Researcher: The target is dTDP-4-dehydrorhamnose 3,5-epimerase: MKIIRTAIEDLLIIEPPVFGDERGFFLESWNAQKFADAGLDLTFVQDNHSRSQKGVLRGMHFQNPGPQGKLVRVVAGAVYDVAVDLRRSSPTFGQWVGVELSAANKRMFWVPEGFGHGFLTLEDNTDFLYKCTAPYAPQNEHSLAWDDPEVGIEWPLGSSRPQLSAKDQQGQSLSQIEAFA

The starting design is a 71-residue minibinder: QSADDFDDAAFNDRAERSPDPAEVLADPRFIELLRVHARGMTENPTDELVERRVAVRRAFILRLVREARAQ

Backbone model:
């Protein structure tokens, strides 16, 4: 299991070992002991699965109170996955990291509590899976604006416009949200 | 190597107390920290893109420092 540190220390790209031949492949997407041995002693309480079409953008979501850590992966298709540091005391507050996650590259992204999370769907029929450290609490879920110019996320949209939910279209600016400590 | 020795709290405090926070935020060690971050935001960015990211981040931090001083 390879752990790749990103520009933001607490955001990790995880590349699991993949064992395969002409019949297919096997990987462990989660193994509590192996993750703990690598310094990720995590407890997940909920798993989620979504399917989205190309051009759908979901985010930037955070839950306050009840923040969630998320171990994210794609099992069909591809996304551009982004996390934003929403911890006011952090030296990287308001900075972001983006990574492509796909069925082909089998990468996972660890997004701890205190981050906003979102993704742009790059392919039709993309299956997006993630494990959460805290349960979904929709009354506490908020949206940071996906296009906040001070965050400055560089979405691989080209000339296209993303398709968003009404809630995500009405995302708050970084200065408006109730960020974490 | 010098990035690991950088004291963020002391640097932020210096910027907030300075009569010219833009000059403090031009410190080469701070700019190099911003470059390290900018290189890691995505895979294999061009040097031009890295410098643009540094400029955006520096401007954001400067605005935060000025807002803190205005309170």
């Amino acid at each position: 299991m390879k752990i790749i540190r990103t520009a933001i220390e607490d955001l990790l790209i995880i590349e699991p070992p993949v064992f395969g031949d002409e019949r297919g492949f096997f990987l462990e997407s989660w193994n509590a002991q192996k993750f703990a041995d690598a310094g990720l002693d995590l407890t997940f309480v909920q798993d989620n699965h979504s399917r989205s079409q190309k051009g759908v953008l979901r985010g930037m979501h955070f839950q306050n109170p009840g923040p969630q850590g998320k171990l994210v992966r794609v099992v069909a298709g591809a996304v551009y996955d982004v996390a934003v540091d929403l911890r006011r005391s952090s030296p990287t507050f308001g900075q972001w990291v983006g990574v492509e996650l796909s069925a082909a590259n089998k990468r996972m992204f660890w997004v701890p509590e205190g981050f906003g999370h979102g993704f742009l769907t790059l392919e039709d029929n993309t299956d997006f899976l993630y494990k959460c450290t805290a349960p979904y609490a929709p009354q506490n879920e908020h949206s940071l604006a996906w296009d906040d110019p001070e965050v400055g996320i560089e979405w691989p949209l080209g000339s296209s416009r993303p398709q968003l939910s009404a809630k995500d279209q009405q995302g708050q600016s970084l200065s408006q949200i109730e960020a974490f400590a | 190597q010098s990035a690991d020795d950088f004291d963020d709290a002391a640097f932020n405090d210096r910027a907030e107390r300075s009569p010219d926070p833009a000059e403090v935020l031009a410190d080469p060690r701070f700019i190099e920290l911003l470059r390290v971050h900018a290189r890691g935001m995505t895979e294999n960015p061009t040097d031009e893109l890295v410098e643009r990211r540094v400029a955006v981040r520096r401007a954001f931090i400067l605005r935060l420092v000025r807002e803190a001083r205005a309170q």

How does it sit?

Modeller: All the structures and binding effects here are computed, with nothing measured at the bench. From binder helix 3, His37 reaches target Ala7 and Gln95, while Met41 lies against target Trp96 and pairs its backbone with Gly98 on the same strand. In the binder's following loop, Thr42 also touches Trp96, and Glu43 forms a salt bridge with target Arg107.

Along binder helix 4, Arg53 and Arg63 form salt bridges with target Glu154 and Glu150 respectively. Between them, Arg57 and Phe60 meet the target loop around Phe93.

Researcher: What does R57S do? The arginine hydrogen-bonds to the backbone of target Pro91 and Phe93 and rests against Gln95.

Modeller: Predicted affinity falls, and the variant cannot be placed reliably on the target. Serine is probably too short to supply either the hydrogen bonds or the packing. The starting design remains the parent, meaning the best design so far, on which each variant is built.

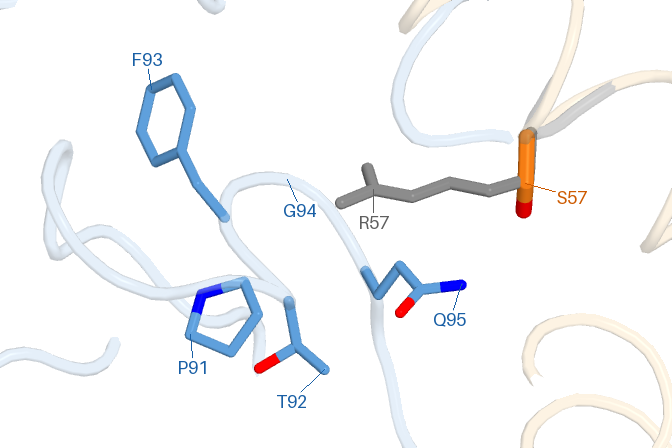
R57S laid onto the parent's pose, with the old side chain gray, the new one orange and target Pro91 to Gln95 blue. The close-ups each come from a single predicted structure, whose polar contacts are dashed; the text counts only contacts that most of the models share.

Researcher: And R57L together with D8P? Binder Asp8, in helix 1, only grazes target Pro91.

Modeller: Predicted affinity holds about level, so the parent stays. Pro8 makes no lasting contact. Leu57 loses the hydrogen bonds but still leans on target Gln95, and binder Phe60 adds target Gly94. Nonpolar packing may compensate, though the paired changes obscure each other's effects.

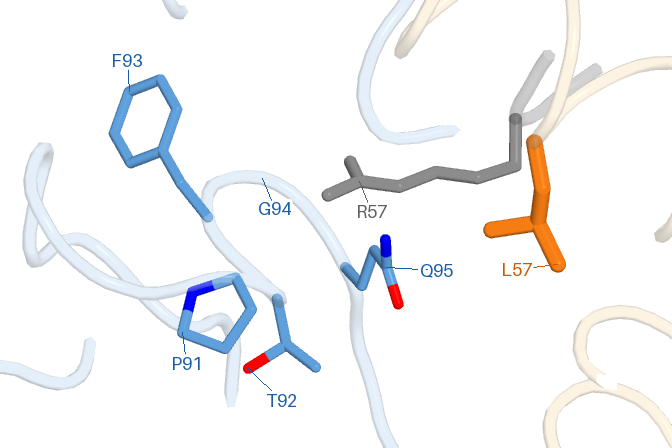
R57L beside target Pro91, Phe93 and Gln95.

Researcher: What about V56R, where the helix 4 valine just brushes target Glu150?

Modeller: Predicted affinity rises, and this becomes the parent. Arg56 settles against target Gly152, so extra reach probably helps. A positive charge may also suit this acidic loop, although no new salt bridge appears.

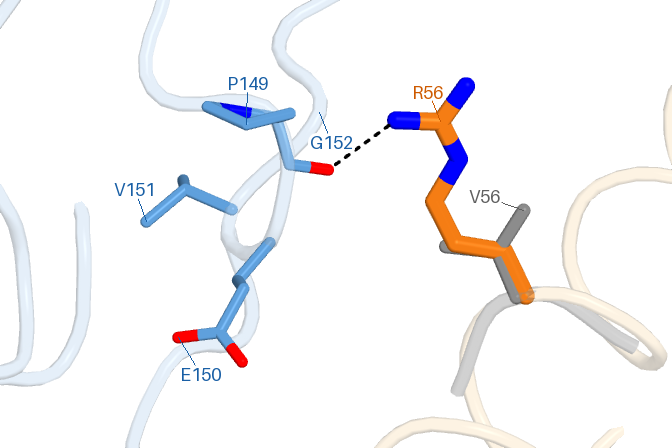
V56R beside target Pro149 to Gly152.

Researcher: How does R57T fare, replacing the arginine that holds target Pro91, Phe93 and Gln95?

Modeller: There is a large fall in predicted affinity, and no dependable pose emerges. Like serine, threonine probably cannot span the gap to target Gln95, which leucine could still reach. Arg57 stays.

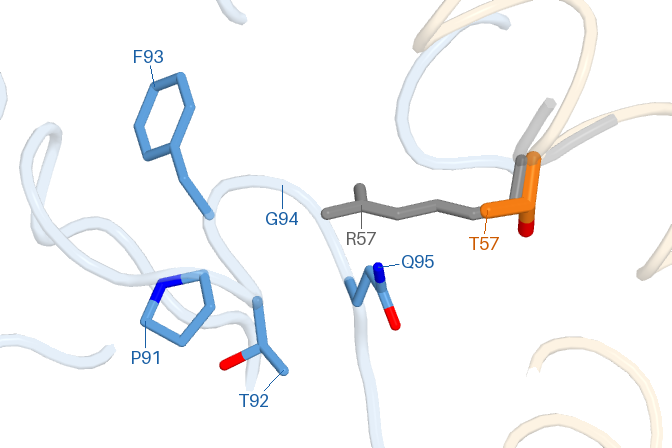
R57T with target Pro91, Phe93 and Gln95.

Researcher: In helix 3, His37 hydrogen-bonds to target Gln95. What happens with H37K?

Modeller: Predicted affinity rises sharply, and the change is carried forward. Lys37 trades that bond for contact with target Thr92, which binder Arg57 now touches too. The flexible lysine may fit along this loop better than a rigid ring does.

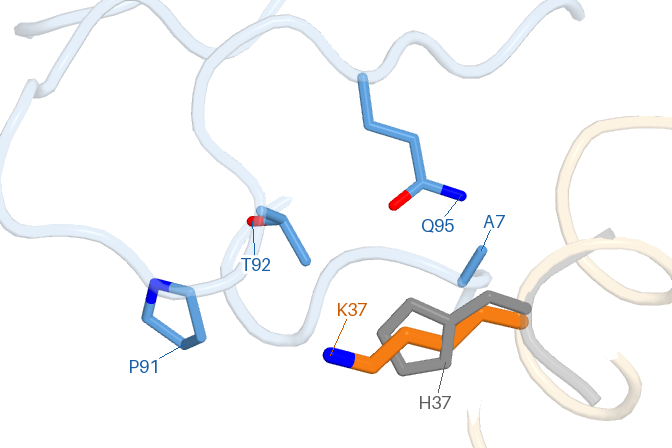
H37K among target Ala7, Pro91, Thr92 and Gln95.

Researcher: Take D8W with L49Q. In this parent, Asp8 rests on target Pro91, and Leu49 in helix 4 skims target Glu154.

Modeller: Together they raise predicted affinity, and both join the parent. Trp8 and Gln49 keep those same partners. Binder Lys37 gains a hydrogen bond to the backbone of target Ala7, while binder Arg57 leaves target Thr92. An aromatic face against proline is a plausible benefit, but neither change can be credited alone.

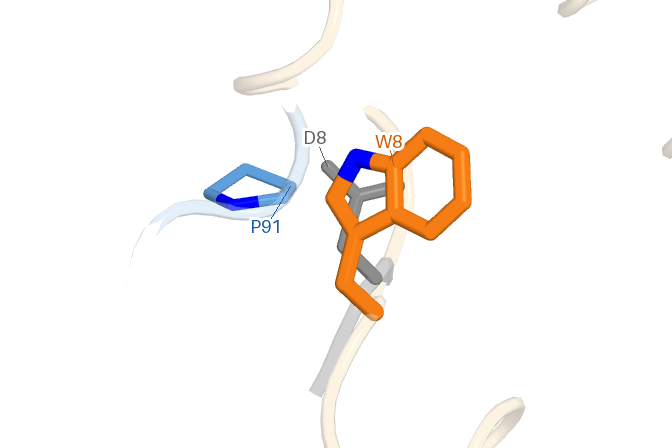
D8W next to target Pro91.

Researcher: What of T42K with R57Y? The loop threonine sits against target Trp96, and the arginine still engages target Pro91, Phe93 and Gln95.

Modeller: Predicted affinity falls steeply, so neither is kept. The binder has no convincing placement, leaving no contacts to interpret. Lysine might fit poorly beside the tryptophan, tyrosine might be too bulky for the arginine's slot, or both.

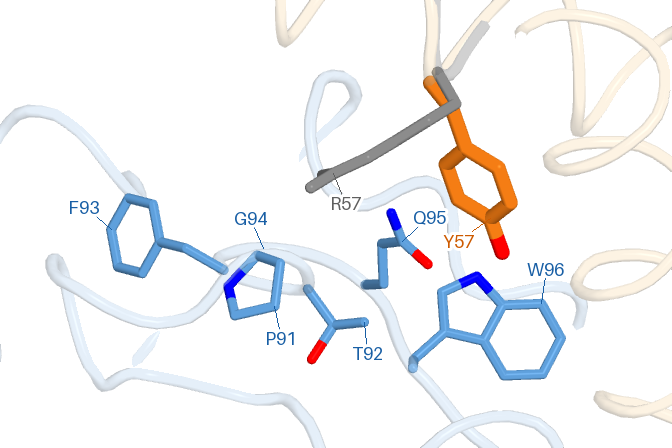
R57Y alongside target Pro91 to Trp96.

Researcher: And Q49T, where the glutamine has only a glancing contact with target Glu154?

Modeller: It brings a large fall in predicted affinity, so Gln49 stays. Thr49 still skims Glu154, but contacts shift elsewhere: binder Met41 leaves target Trp96 for Ile8, Gln95 and Val97, and binder Lys37 loses its bond to target Ala7. Threonine branches close to the backbone and is less suited to helices, so it may disturb how the binder sits.

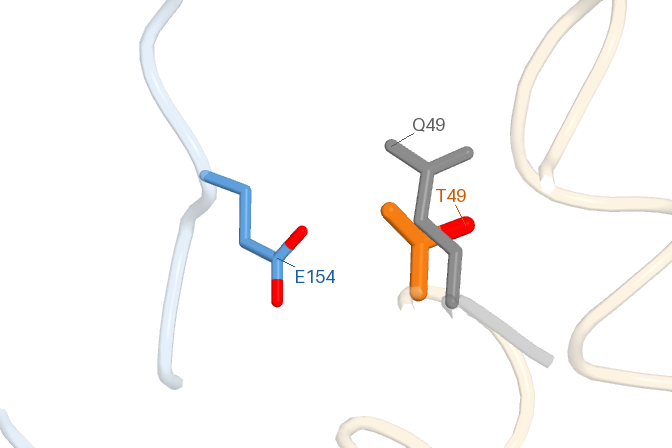
Q49T near target Glu154.

Researcher: Binder Arg52, in helix 4, has no consistent target partner. What does R52E give?

Modeller: Predicted affinity is essentially unchanged, and the parent stands. Glu52 lies near the similarly charged target Glu154, apparently at little cost, perhaps because water screens the repulsion.

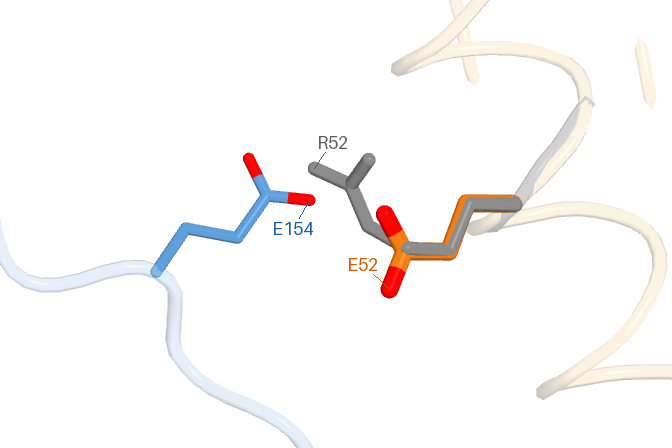
R52E near target Glu154.

Researcher: How about V65I, at another helix 4 position without a regular target contact?

Modeller: Predicted affinity hardly moves, and valine is retained. Isoleucine does not engage the target either, so its extra carbon probably has nothing to add.

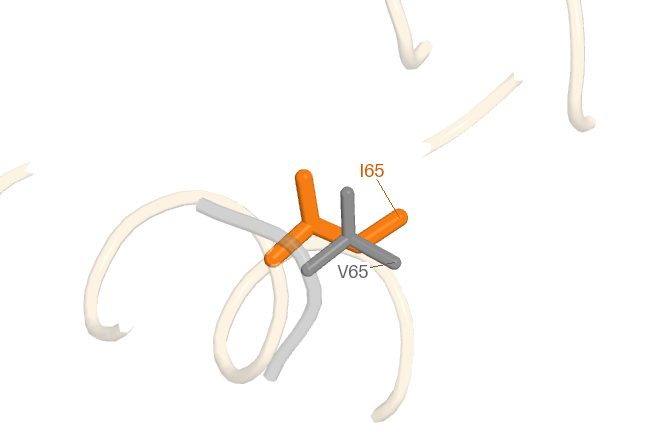
V65I, with no target residue close enough to draw.

Researcher: What does T42H do to the design, given the threonine's contact with target Trp96?

Modeller: Predicted affinity falls a long way, and the parent keeps Thr42. His42 touches target Tyr80 instead, and binder Gly40 loses its backbone hydrogen bond with target Ala7. Binder Arg53 adds packing against target Glu154, evidently too little to compensate. The larger ring may displace the end of helix 3.

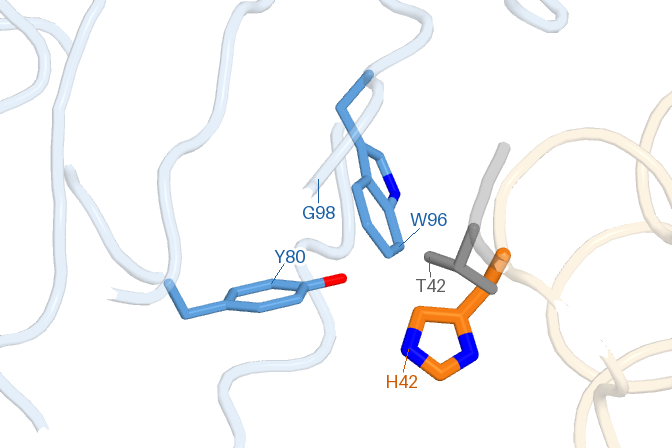
T42H with target Tyr80, Trp96 and Gly98.

Researcher: And K37R? The lysine bonds to the backbone of target Ala7 and lies against both Ala7 and Thr92.

Modeller: Predicted affinity stays about the same, so lysine remains. Arg37 keeps the Thr92 contact and moves its hydrogen bond to the backbone of target Pro91. Either long, positive side chain seems to suit this spot.

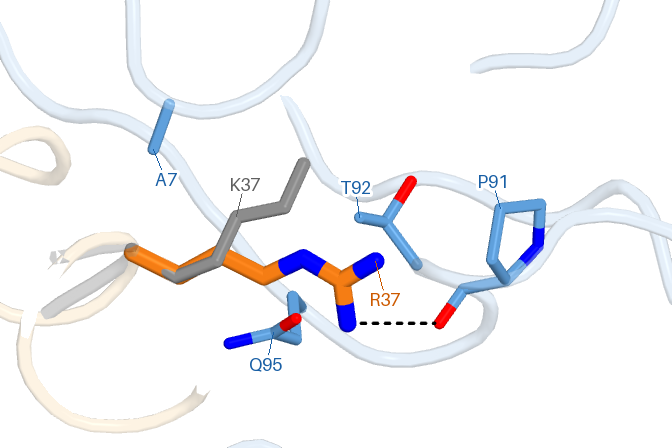
K37R among target Ala7, Pro91, Thr92 and Gln95.

Researcher: Binder Met41 covers target Trp96 and pairs backbones with target Gly98. What follows from M41Q?

Modeller: No appreciable shift in predicted affinity, and no new parent. Gln41 preserves both contacts and adds a hydrogen bond to the backbone of Trp96. That bond may only repay the cost of taking a polar amide out of water.

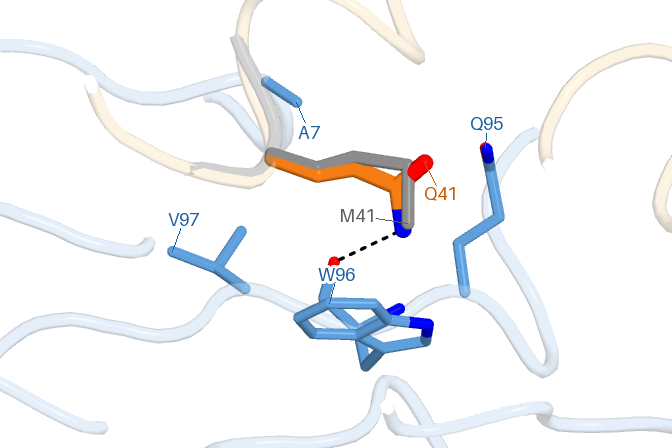
M41Q beside target Ala7, Gln95, Trp96 and Val97.

Researcher: Consider D4R with G40M. Asp4, in a binder loop, is near target Glu9, while Gly40 in helix 3 shares a backbone hydrogen bond with target Ala7.

Modeller: The pair leaves predicted affinity roughly where it was and is not carried forward. Arg4 lands near target Arg5, exchanging one like-charge pairing for another. Met40 keeps the backbone bond and adds contact with target Thr6 and Ala7. Both changes could be neutral, or they could cancel.

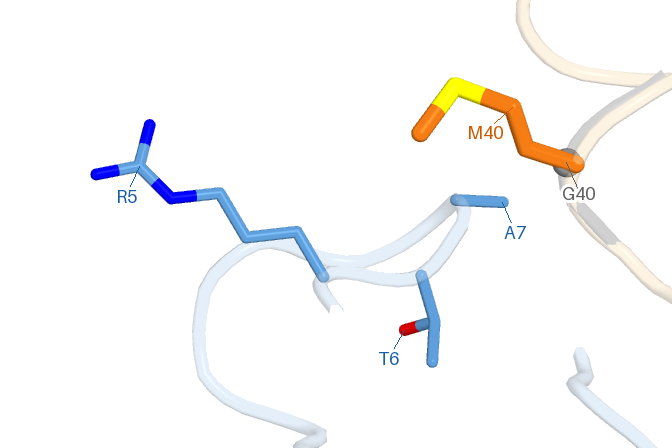
G40M beside target Arg5, Thr6 and Ala7.

Researcher: What about R53Q with F60A in helix 4? The arginine forms a salt bridge with target Glu154, and the phenylalanine nestles against target Phe93, Glu150 and Leu174.

Modeller: Predicted affinity falls heavily, and both are set aside. Gln53 touches target Trp96 and hydrogen-bonds to Glu154 and the Gly152 backbone, but Ala60 makes no stable contact. Binder Thr42 gains a bond to target Tyr80, and binder Trp8 leaves target Pro91. Losing the aromatic packing is a likely cause, though it cannot be separated from losing the salt bridge.

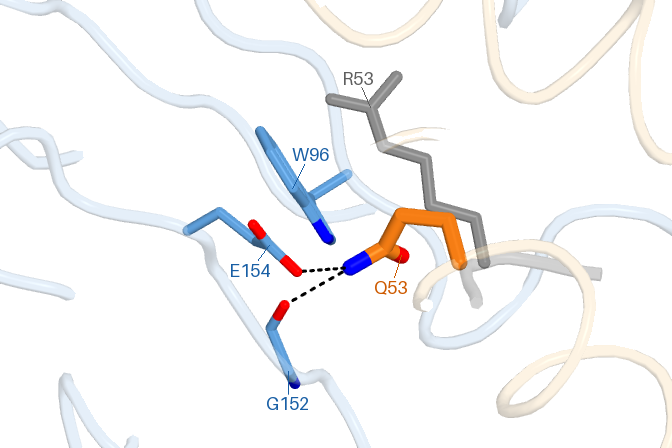
R53Q with target Trp96, Gly152 and Glu154.

Researcher: Binder Leu33, in helix 3, has no persistent contact with the target. How does L33W fare?

Modeller: Predicted affinity rises, making this the parent. Trp33 reaches target Pro91, which binder Trp8 also touches. The broad ring probably covers nonpolar surface that leucine could not reach.

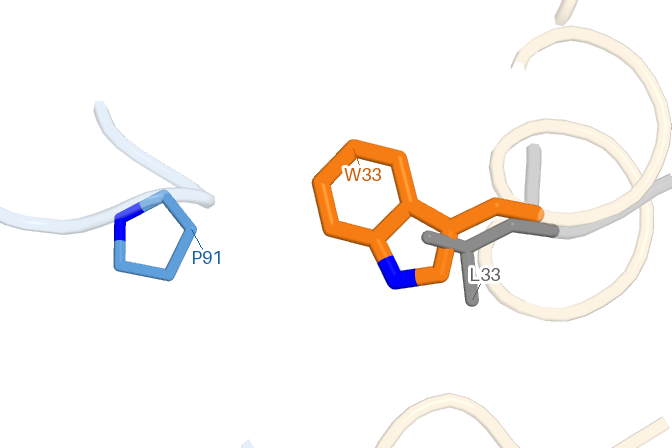
L33W next to target Pro91.

Researcher: Which design ranks highest overall?

Modeller: The one combining D8W, L33W, H37K, L49Q and V56R. Its predicted affinity is far above the starting design's, and its interface is modelled with confidence: QSADDFDWAAFNDRAERSPDPAEVLADPRFIEWLRVKARGMTENPTDEQVERRVARRRAFILRLVREARAQ

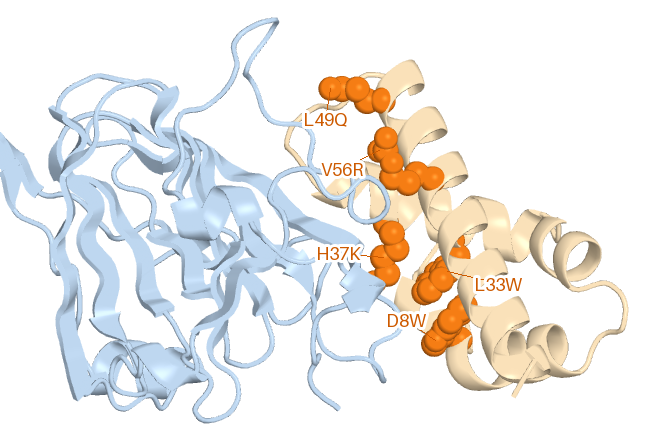
The whole final complex, with the target pale blue, the binder pale orange and side chains that differ from the start as orange spheres.

Researcher: So what does this target want from a binder?

Modeller: Around the target's Pro91 loop, the predictions favor tryptophan at binder position 33, lysine or arginine at 37, and a side chain at 57 that reaches target Gln95. Arginine does that while bonding to the loop's backbone, and leucine is tolerated in one paired variant. Binder Trp8 and Gln49 are favored as a pair.

At target Trp96, they favor methionine or glutamine at binder position 41 and compact threonine at 42. Along the target's acidic loop, they favor arginine at binder position 56, with Arg53 and Phe60 kept together. The salt bridges from binder Glu43 and Arg63 persist, though no variant tests them.

The predictions argue against short polar residues at binder position 57, histidine at 42, threonine at 49, and the pairs T42K with R57Y and R53Q with F60A.